User: The target is bacterial futalosine hydrolase.

Target sequence: MILLVAATEMEALPVAGKTTGQPHALFIAGVGPLETAVRLTRRLGEVRGEISLVLNFGVAGAYGGSGADLLDICLAEREVLGDFGICHAERIEPFDGQLAGNSVFPLDPRYLARAAEMLGELDYNCKKGVFVTVNGASATARRGAMLRAAHNGLCENMEGAAVARVCEEFVVPCLEVRCVSNMVEDRNPANWQLAAAVQRCGQVVSLLIDHLAPI

Starting binder sequence: MDMNREEAIEVFILRLDNQLTNANVDDDDIQKAKKEKREYLESIPDDEFYEKLDELLDKLEDSYNEIF

This is the structural model for those sequences.
Amino acid sequence: MILLVAATEMEALPVAGKTTGQPHALFIAGVGPLETAVRLTRRLGEVRGEISLVLNFGVAGAYGGSGADLLDICLAEREVLGDFGICHAERIEPFDGQLAGNSVFPLDPRYLARAAEMLGELDYNCKKGVFVTVNGASATARRGAMLRAAHNGLCENMEGAAVARVCEEFVVPCLEVRCVSNMVEDRNPANWQLAAAVQRCGQVVSLLIDHLAPI
Amino acid sequence: MDMNREEAIEVFILRLDNQLTNANVDDDDIQKAKKEKREYLESIPDDEFYEKLDELLDKLEDSYNEIF
């Protein structure tokens, strides 16, 4: 079956009652990489033999100049731990890879290609790129520009790298789809399209459940 | 939100799963609690069920507004 993973009940609500399409279960992994990694590891430890795909979904902040805009559907090519390193005022210096381990996690390229093709046939203009996972949500255009430059980032979230890392551990394919709820800029929630992005993400997830055949 | 009762029951079950997972409850106890809750929600009259659903949806909206 497909394990649908969201950070919050509100992000999951548009799909919570879905009983049709591919066999699936919905799981709330919590906000932030630490809680997500713990909760998802425990859940997959109990049910991994039943799971053929993890579909991580929710909202995201788009980096200015990345090519992603409000309400765009974004598919992750890879996840990166964006604020994991030595944090200077204007840049993040990466750790030695032998000391700190891997901080970049590819998403499944076969499921990504099928999802992009299927959504394109349904007139969704999906953006594909690097998703940046942070432990602290960016509240300034300067921090957003720094993270975009450091990682060639499309958009920002707080869970995706943790989900991808746990899926790597359990050898389960991972797909990540997000809808842009806000631009990463100096914090102004009046500019956010949060409710619309949550609904649009849920519509896309429902279409993926209906049409995304197992590989 | 236009959900039939079967769909709305799954919203209650998801919330229970999340609450118990956050409280570090053992998986066997989570599954038992979810089964008992589903049976309860299936058994109550429509008017009582939809009153509970309205309360749940209001609570979710309030929590969301508090974050943002």

Reply: All structures and outcomes here are computed predictions, with no experimental check.

User: What does L57M do to the binder?

Reply: L57M leaves predicted binding about the same as the start. Leu57, in helix 3, only grazes the target's Leu13, and methionine does likewise, so the longer side chain appears to add nothing. Leu57 stays.

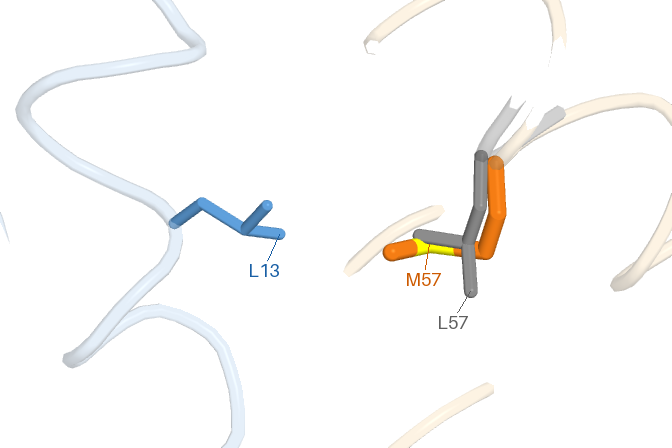
L57M beside the target's Leu13, with the old side chain gray, the new one orange and the target residue blue. Each close-up shows one of several predicted models, with close polar atoms joined by dashes; only those that persist from model to model count as bonds in the text.

User: And N24E?

Reply: Predicted binding is weaker with N24E. Asn24, in a binder loop, hydrogen bonds to the target's Arg42. Glutamate merely rests against that arginine, forming no salt bridge despite the opposite charges, so the lost hydrogen bond is the likely cost.

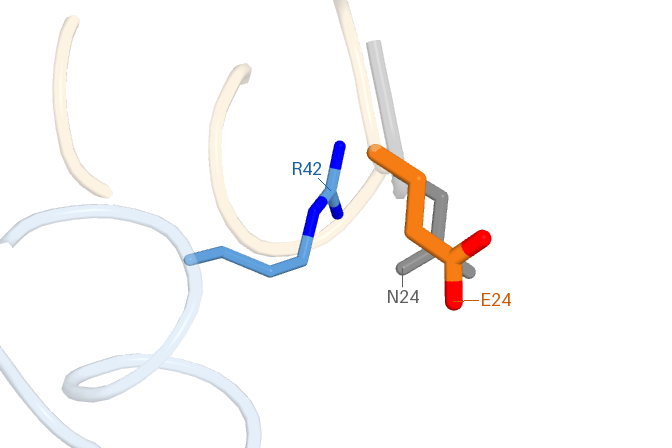
N24E with the target's Arg42.

User: What about E10D?

Reply: Computed binding goes down. Glu10, in the binder's helix 1, brushes the target's Ala16 and Gly17, while the shorter aspartate keeps the charge and sits against Gly17. These contacts do not explain the drop.

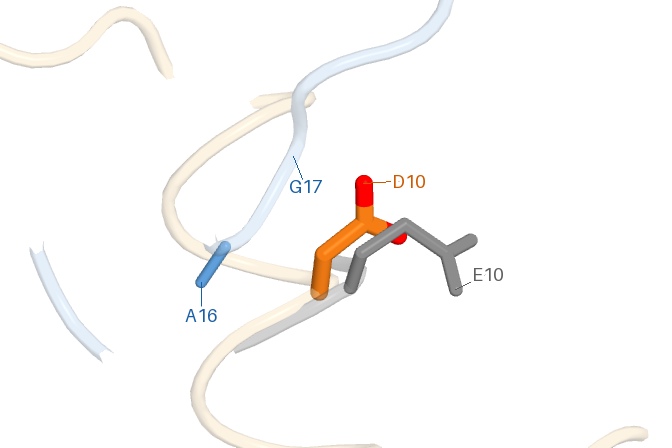
E10D near the target's Ala16 and Gly17.

User: How does V11M fare?

Reply: V11M is predicted to weaken binding. Both Val11 in helix 1 and its replacement lie against the target's Leu13. Compact valine may fit better than flexible methionine, though the contacts show no clear cause.

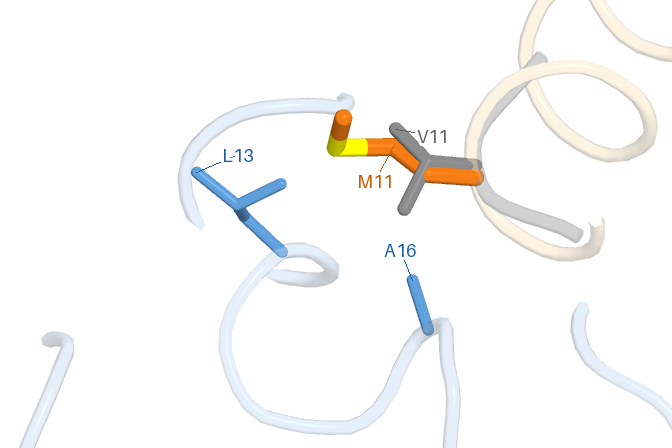
V11M with the target's Leu13 and Ala16.

User: What happens with D17L?

Reply: Predicted affinity decreases. Asp17, in helix 1, forms a salt bridge with the target's Arg43, whereas leucine only skims the target's Leu26. The binder's Tyr64 picks up the target's Glu11, but Thr21 and Asn22 stop packing against the target's Arg39, and Asp27 against its Glu46. Losing the charge pair probably loosens this stretch.

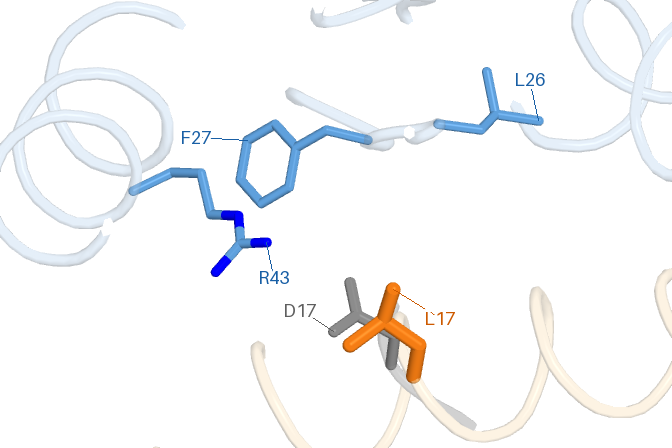
D17L with the target's Leu26, Phe27 and Arg43.

User: And D27A?

Reply: This mutant scores about level with the best design so far, still the starting sequence. Asp27, in helix 2, lies against the target's Glu46, putting two negative charges together. Alanine keeps the contact without the charge, so relieving the repulsion alone seems insufficient.

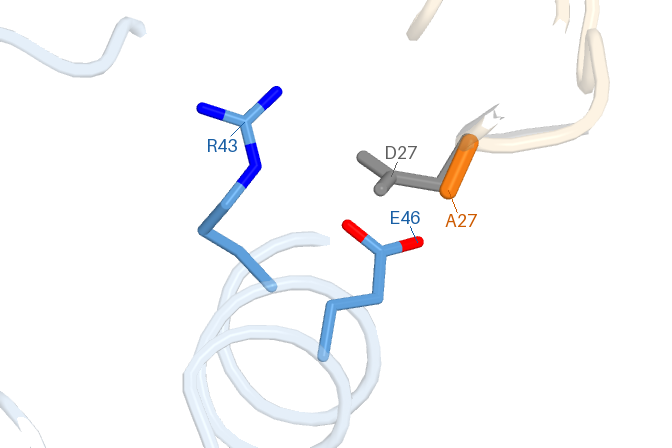
D27A beside the target's Arg43 and Glu46.

User: What does L60G do?

Reply: Predicted binding is far weaker. Leu60, in helix 3, nestles against the target's Glu9 and Leu13. The glycine mutant cannot be placed reliably on the target, so its contacts are unknown. Glycine removes the side chain and tends to destabilize helices, and either effect could be responsible.

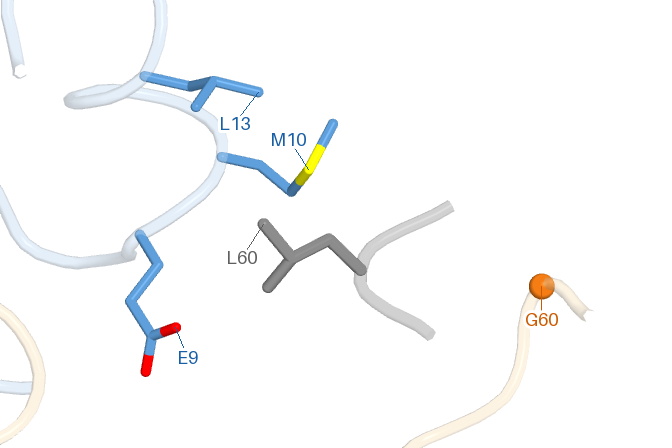
L60G laid onto the earlier design's pose, with the target's Glu9, Met10 and Leu13.

User: How about R15K?

Reply: Computed binding hardly moves. Arg15, in helix 1, packs against the target's Glu9 and forms a salt bridge with it, and lysine does both too. Either positive side chain seems to serve, and Arg15 stays.

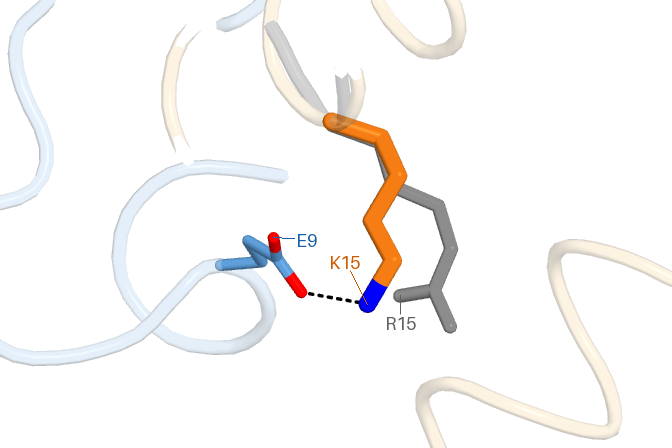
R15K with the target's Glu9.

User: And N18M?

Reply: Predicted affinity is essentially unchanged. Asn18, in helix 1, hydrogen bonds to the target's Glu9 and Arg39 and packs against its Glu9 and Ile28. Methionine keeps only the packing. The binder's Thr21 and Asn22 also lose packing against Arg39, while Asn24 gains some against the target's Arg42. Nonpolar contact may offset the missing bonds. Asn18 stays.

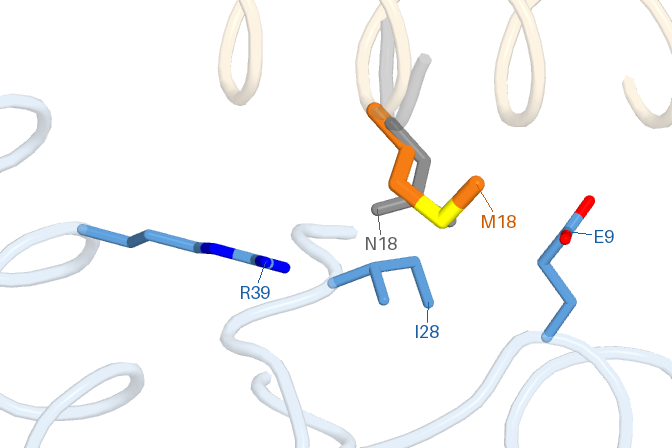
N18M among the target's Glu9, Ile28 and Arg39.

User: What about L57I?

Reply: L57I scores below the best design so far. The binder's Leu57 lightly touches the target's Leu13, but isoleucine holds no consistent target contact. Since methionine is tolerated, branching close to the backbone may suit this spot poorly.

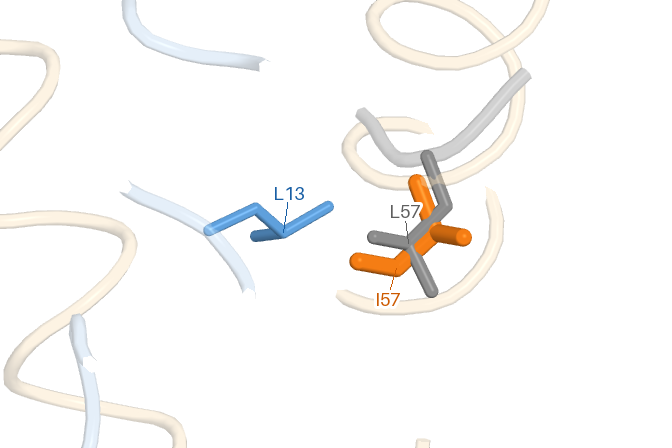
L57I near the target's Leu13.

User: How does D27Y fare?

Reply: D27Y is predicted to strengthen binding greatly, and this mutant becomes the best design so far. Where the binder's Asp27 meets only the like-charged Glu46, tyrosine spreads across the target's Arg43, Glu46 and Val47. Alanine also removes the charge yet brings no gain, so the broad ring's packing against this target helix is the likely reason.

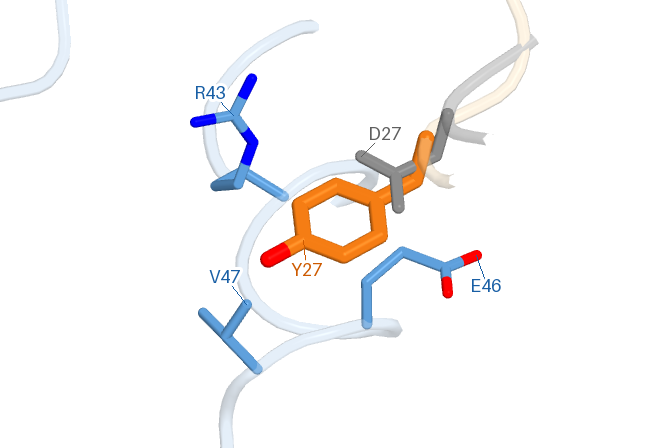
D27Y with the target's Arg43, Glu46 and Val47.

User: With Tyr27 carried forward, what does D17G do?

Reply: Computed binding goes down sharply. The salt bridge from the binder's Asp17 to the target's Arg43 disappears, glycine makes no lasting contact, and the binder sits differently. Together with D17L, this suggests that the charge pair helps anchor helix 1, which glycine may also destabilize.

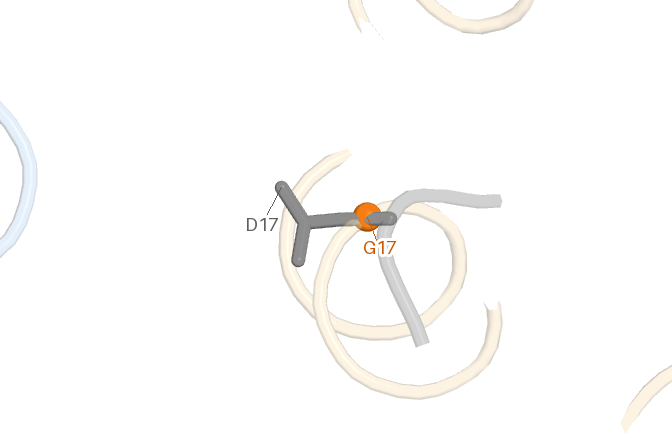
D17G with the old binder laid onto the new pose and no target residue close enough to draw.

User: And L60I?

Reply: Predicted affinity increases, so L60I joins D27Y in the best design so far. In this background the binder's Leu60 packs only against the target's Glu9, while isoleucine also reaches its Met10. That added nonpolar contact plausibly outweighs the binder's Met1 leaving the target's Leu13.

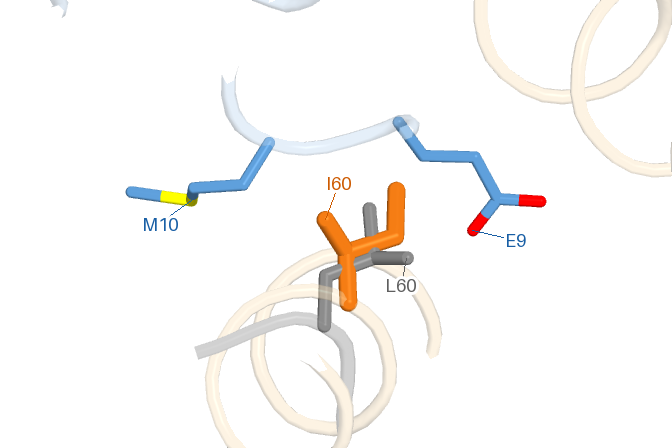
L60I beside the target's Glu9 and Met10.

User: What happens with Y27K?

Reply: Predicted binding is weaker. Lysine lies against the target's Glu46 and hydrogen bonds to its backbone, but gives up tyrosine's contacts with Arg43 and Val47. The binder's Tyr64 also loses the target's Val198, although Met1 regains the target's Leu13. A slender chain apparently cannot replace the ring's coverage.

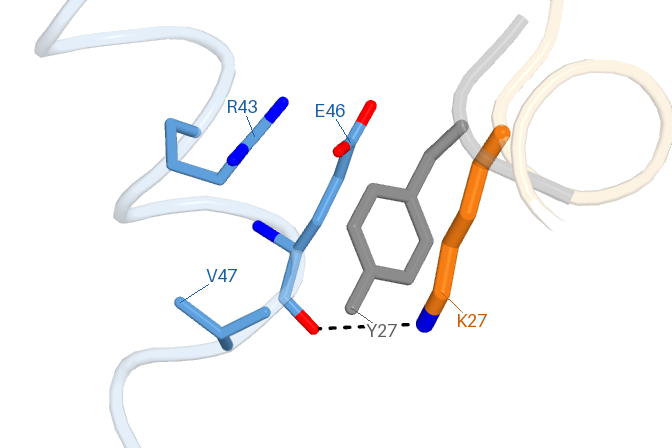
Y27K with the target's Arg43, Glu46 and Val47.

User: How about N22L?

Reply: Computed binding holds about steady. Asn22, in helix 1, both packs against and hydrogen bonds to the target's Arg39. Leucine keeps just the packing, and the binder's Met1 returns to the target's Leu13. The hydrogen bond looks dispensable, but the substitution is not carried forward.

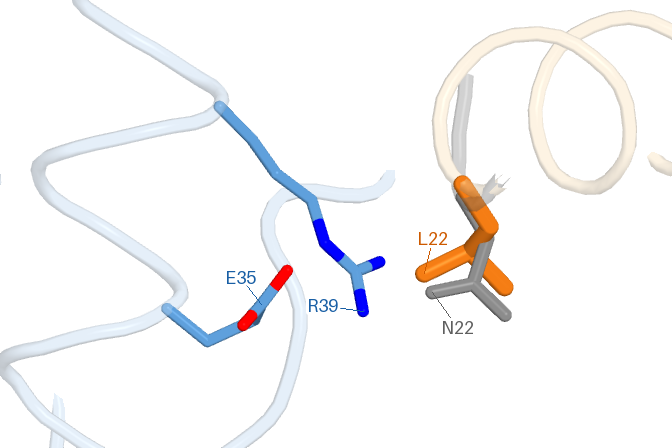
N22L near the target's Glu35 and Arg39.

User: What does N18M do in this background?

Reply: It again scores about even with the best design so far. Methionine drops Asn18's hydrogen bonds to the target's Glu9 and Arg39, keeps the contact with Ile28 and adds packing against Glu9. The binder's Thr21 loses Arg39. The trade seems balanced, and Asn18 stays.

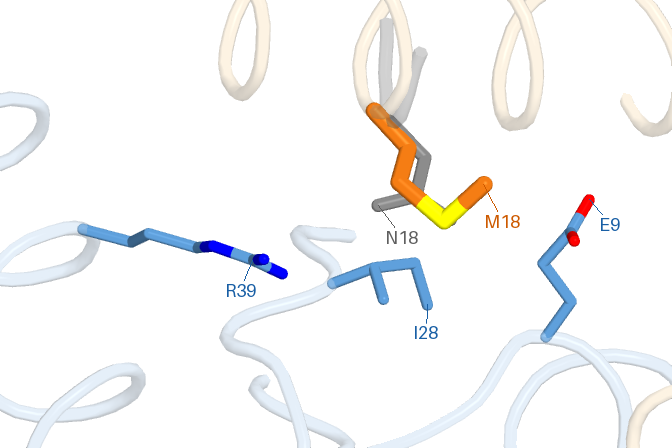
N18M with the target's Glu9, Ile28 and Arg39.

User: And I60D?

Reply: Predicted affinity decreases. The binder's Ile60 packs against the target's Glu9 and Met10, whereas aspartate just brings a negative charge near Glu9. Repulsion and lost packing probably both contribute. Among other shifts, the binder's Tyr64 loses the target's Thr8 and Val198 while gaining a hydrogen bond to the backbone of its Ala195.

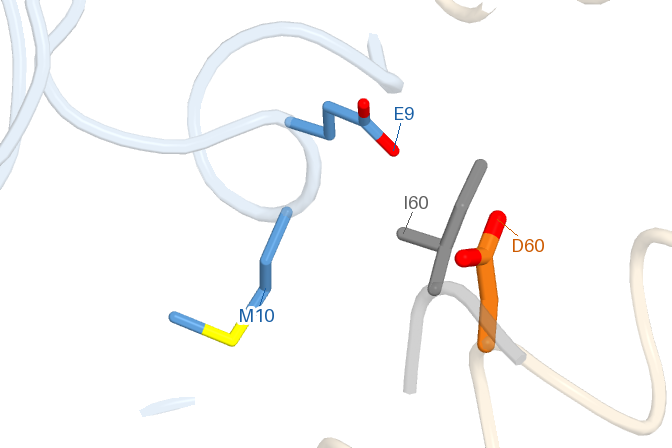
I60D beside the target's Glu9 and Met10.

User: What about Y27E?

Reply: Y27E is predicted to weaken binding. Glutamate forms a salt bridge with the target's Arg43 and still touches Glu46, but tyrosine's packing against Arg43 and Val47 is gone. Here a charge pair seems worth less than broad contact.

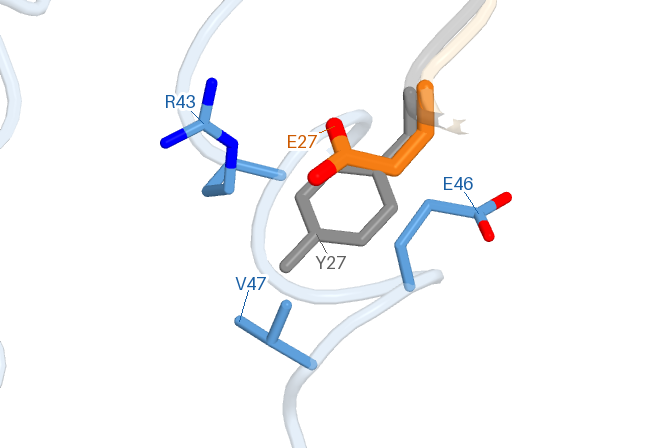
Y27E with the target's Arg43, Glu46 and Val47.

User: Which design is best overall?

Reply: The best is D27Y+L60I, with far stronger predicted binding than the start and a confidently modelled interface.

Final sequence: MDMNREEAIEVFILRLDNQLTNANVDYDDIQKAKKEKREYLESIPDDEFYEKLDELLDKIEDSYNEIF

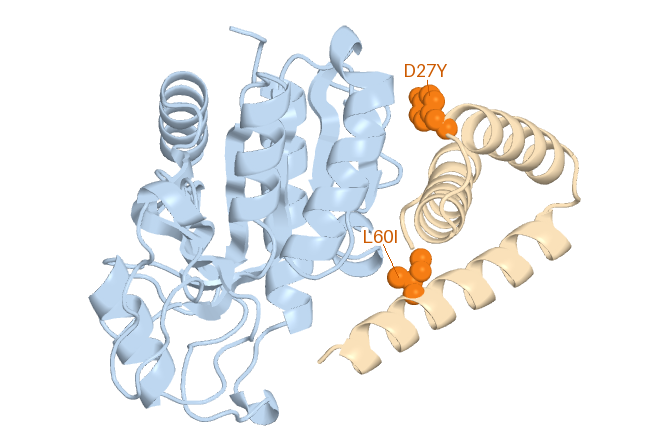
The final complex, with the target pale blue, the binder pale orange and the D27Y+L60I side chains as orange spheres.

User: What does this target want from a binder?

Reply: The predictions favor a broad aromatic side chain, tyrosine, at binder position 27, covering the target's Arg43, Glu46 and Val47. At position 60 they favor a nonpolar one, isoleucine over leucine, against the target's Glu9 and Met10. They also favor keeping the binder's Asp17 paired with the target's Arg43, and Asn24 hydrogen bonded to its Arg42.

The binder's Leu14, Thr21, Tyr64 and Phe68 supply further modelled packing, though no mutant tests them. Position 15 accepts arginine or lysine, 18 tolerates methionine, 22 leucine, and 57 methionine.

The predictions disfavor glycine at 17 or 60 most strongly. They also count against leucine at 17, aspartate at 60, glutamate at 24, and lysine or glutamate in place of Tyr27. Even the conservative substitutions E10D, V11M and L57I lower computed binding.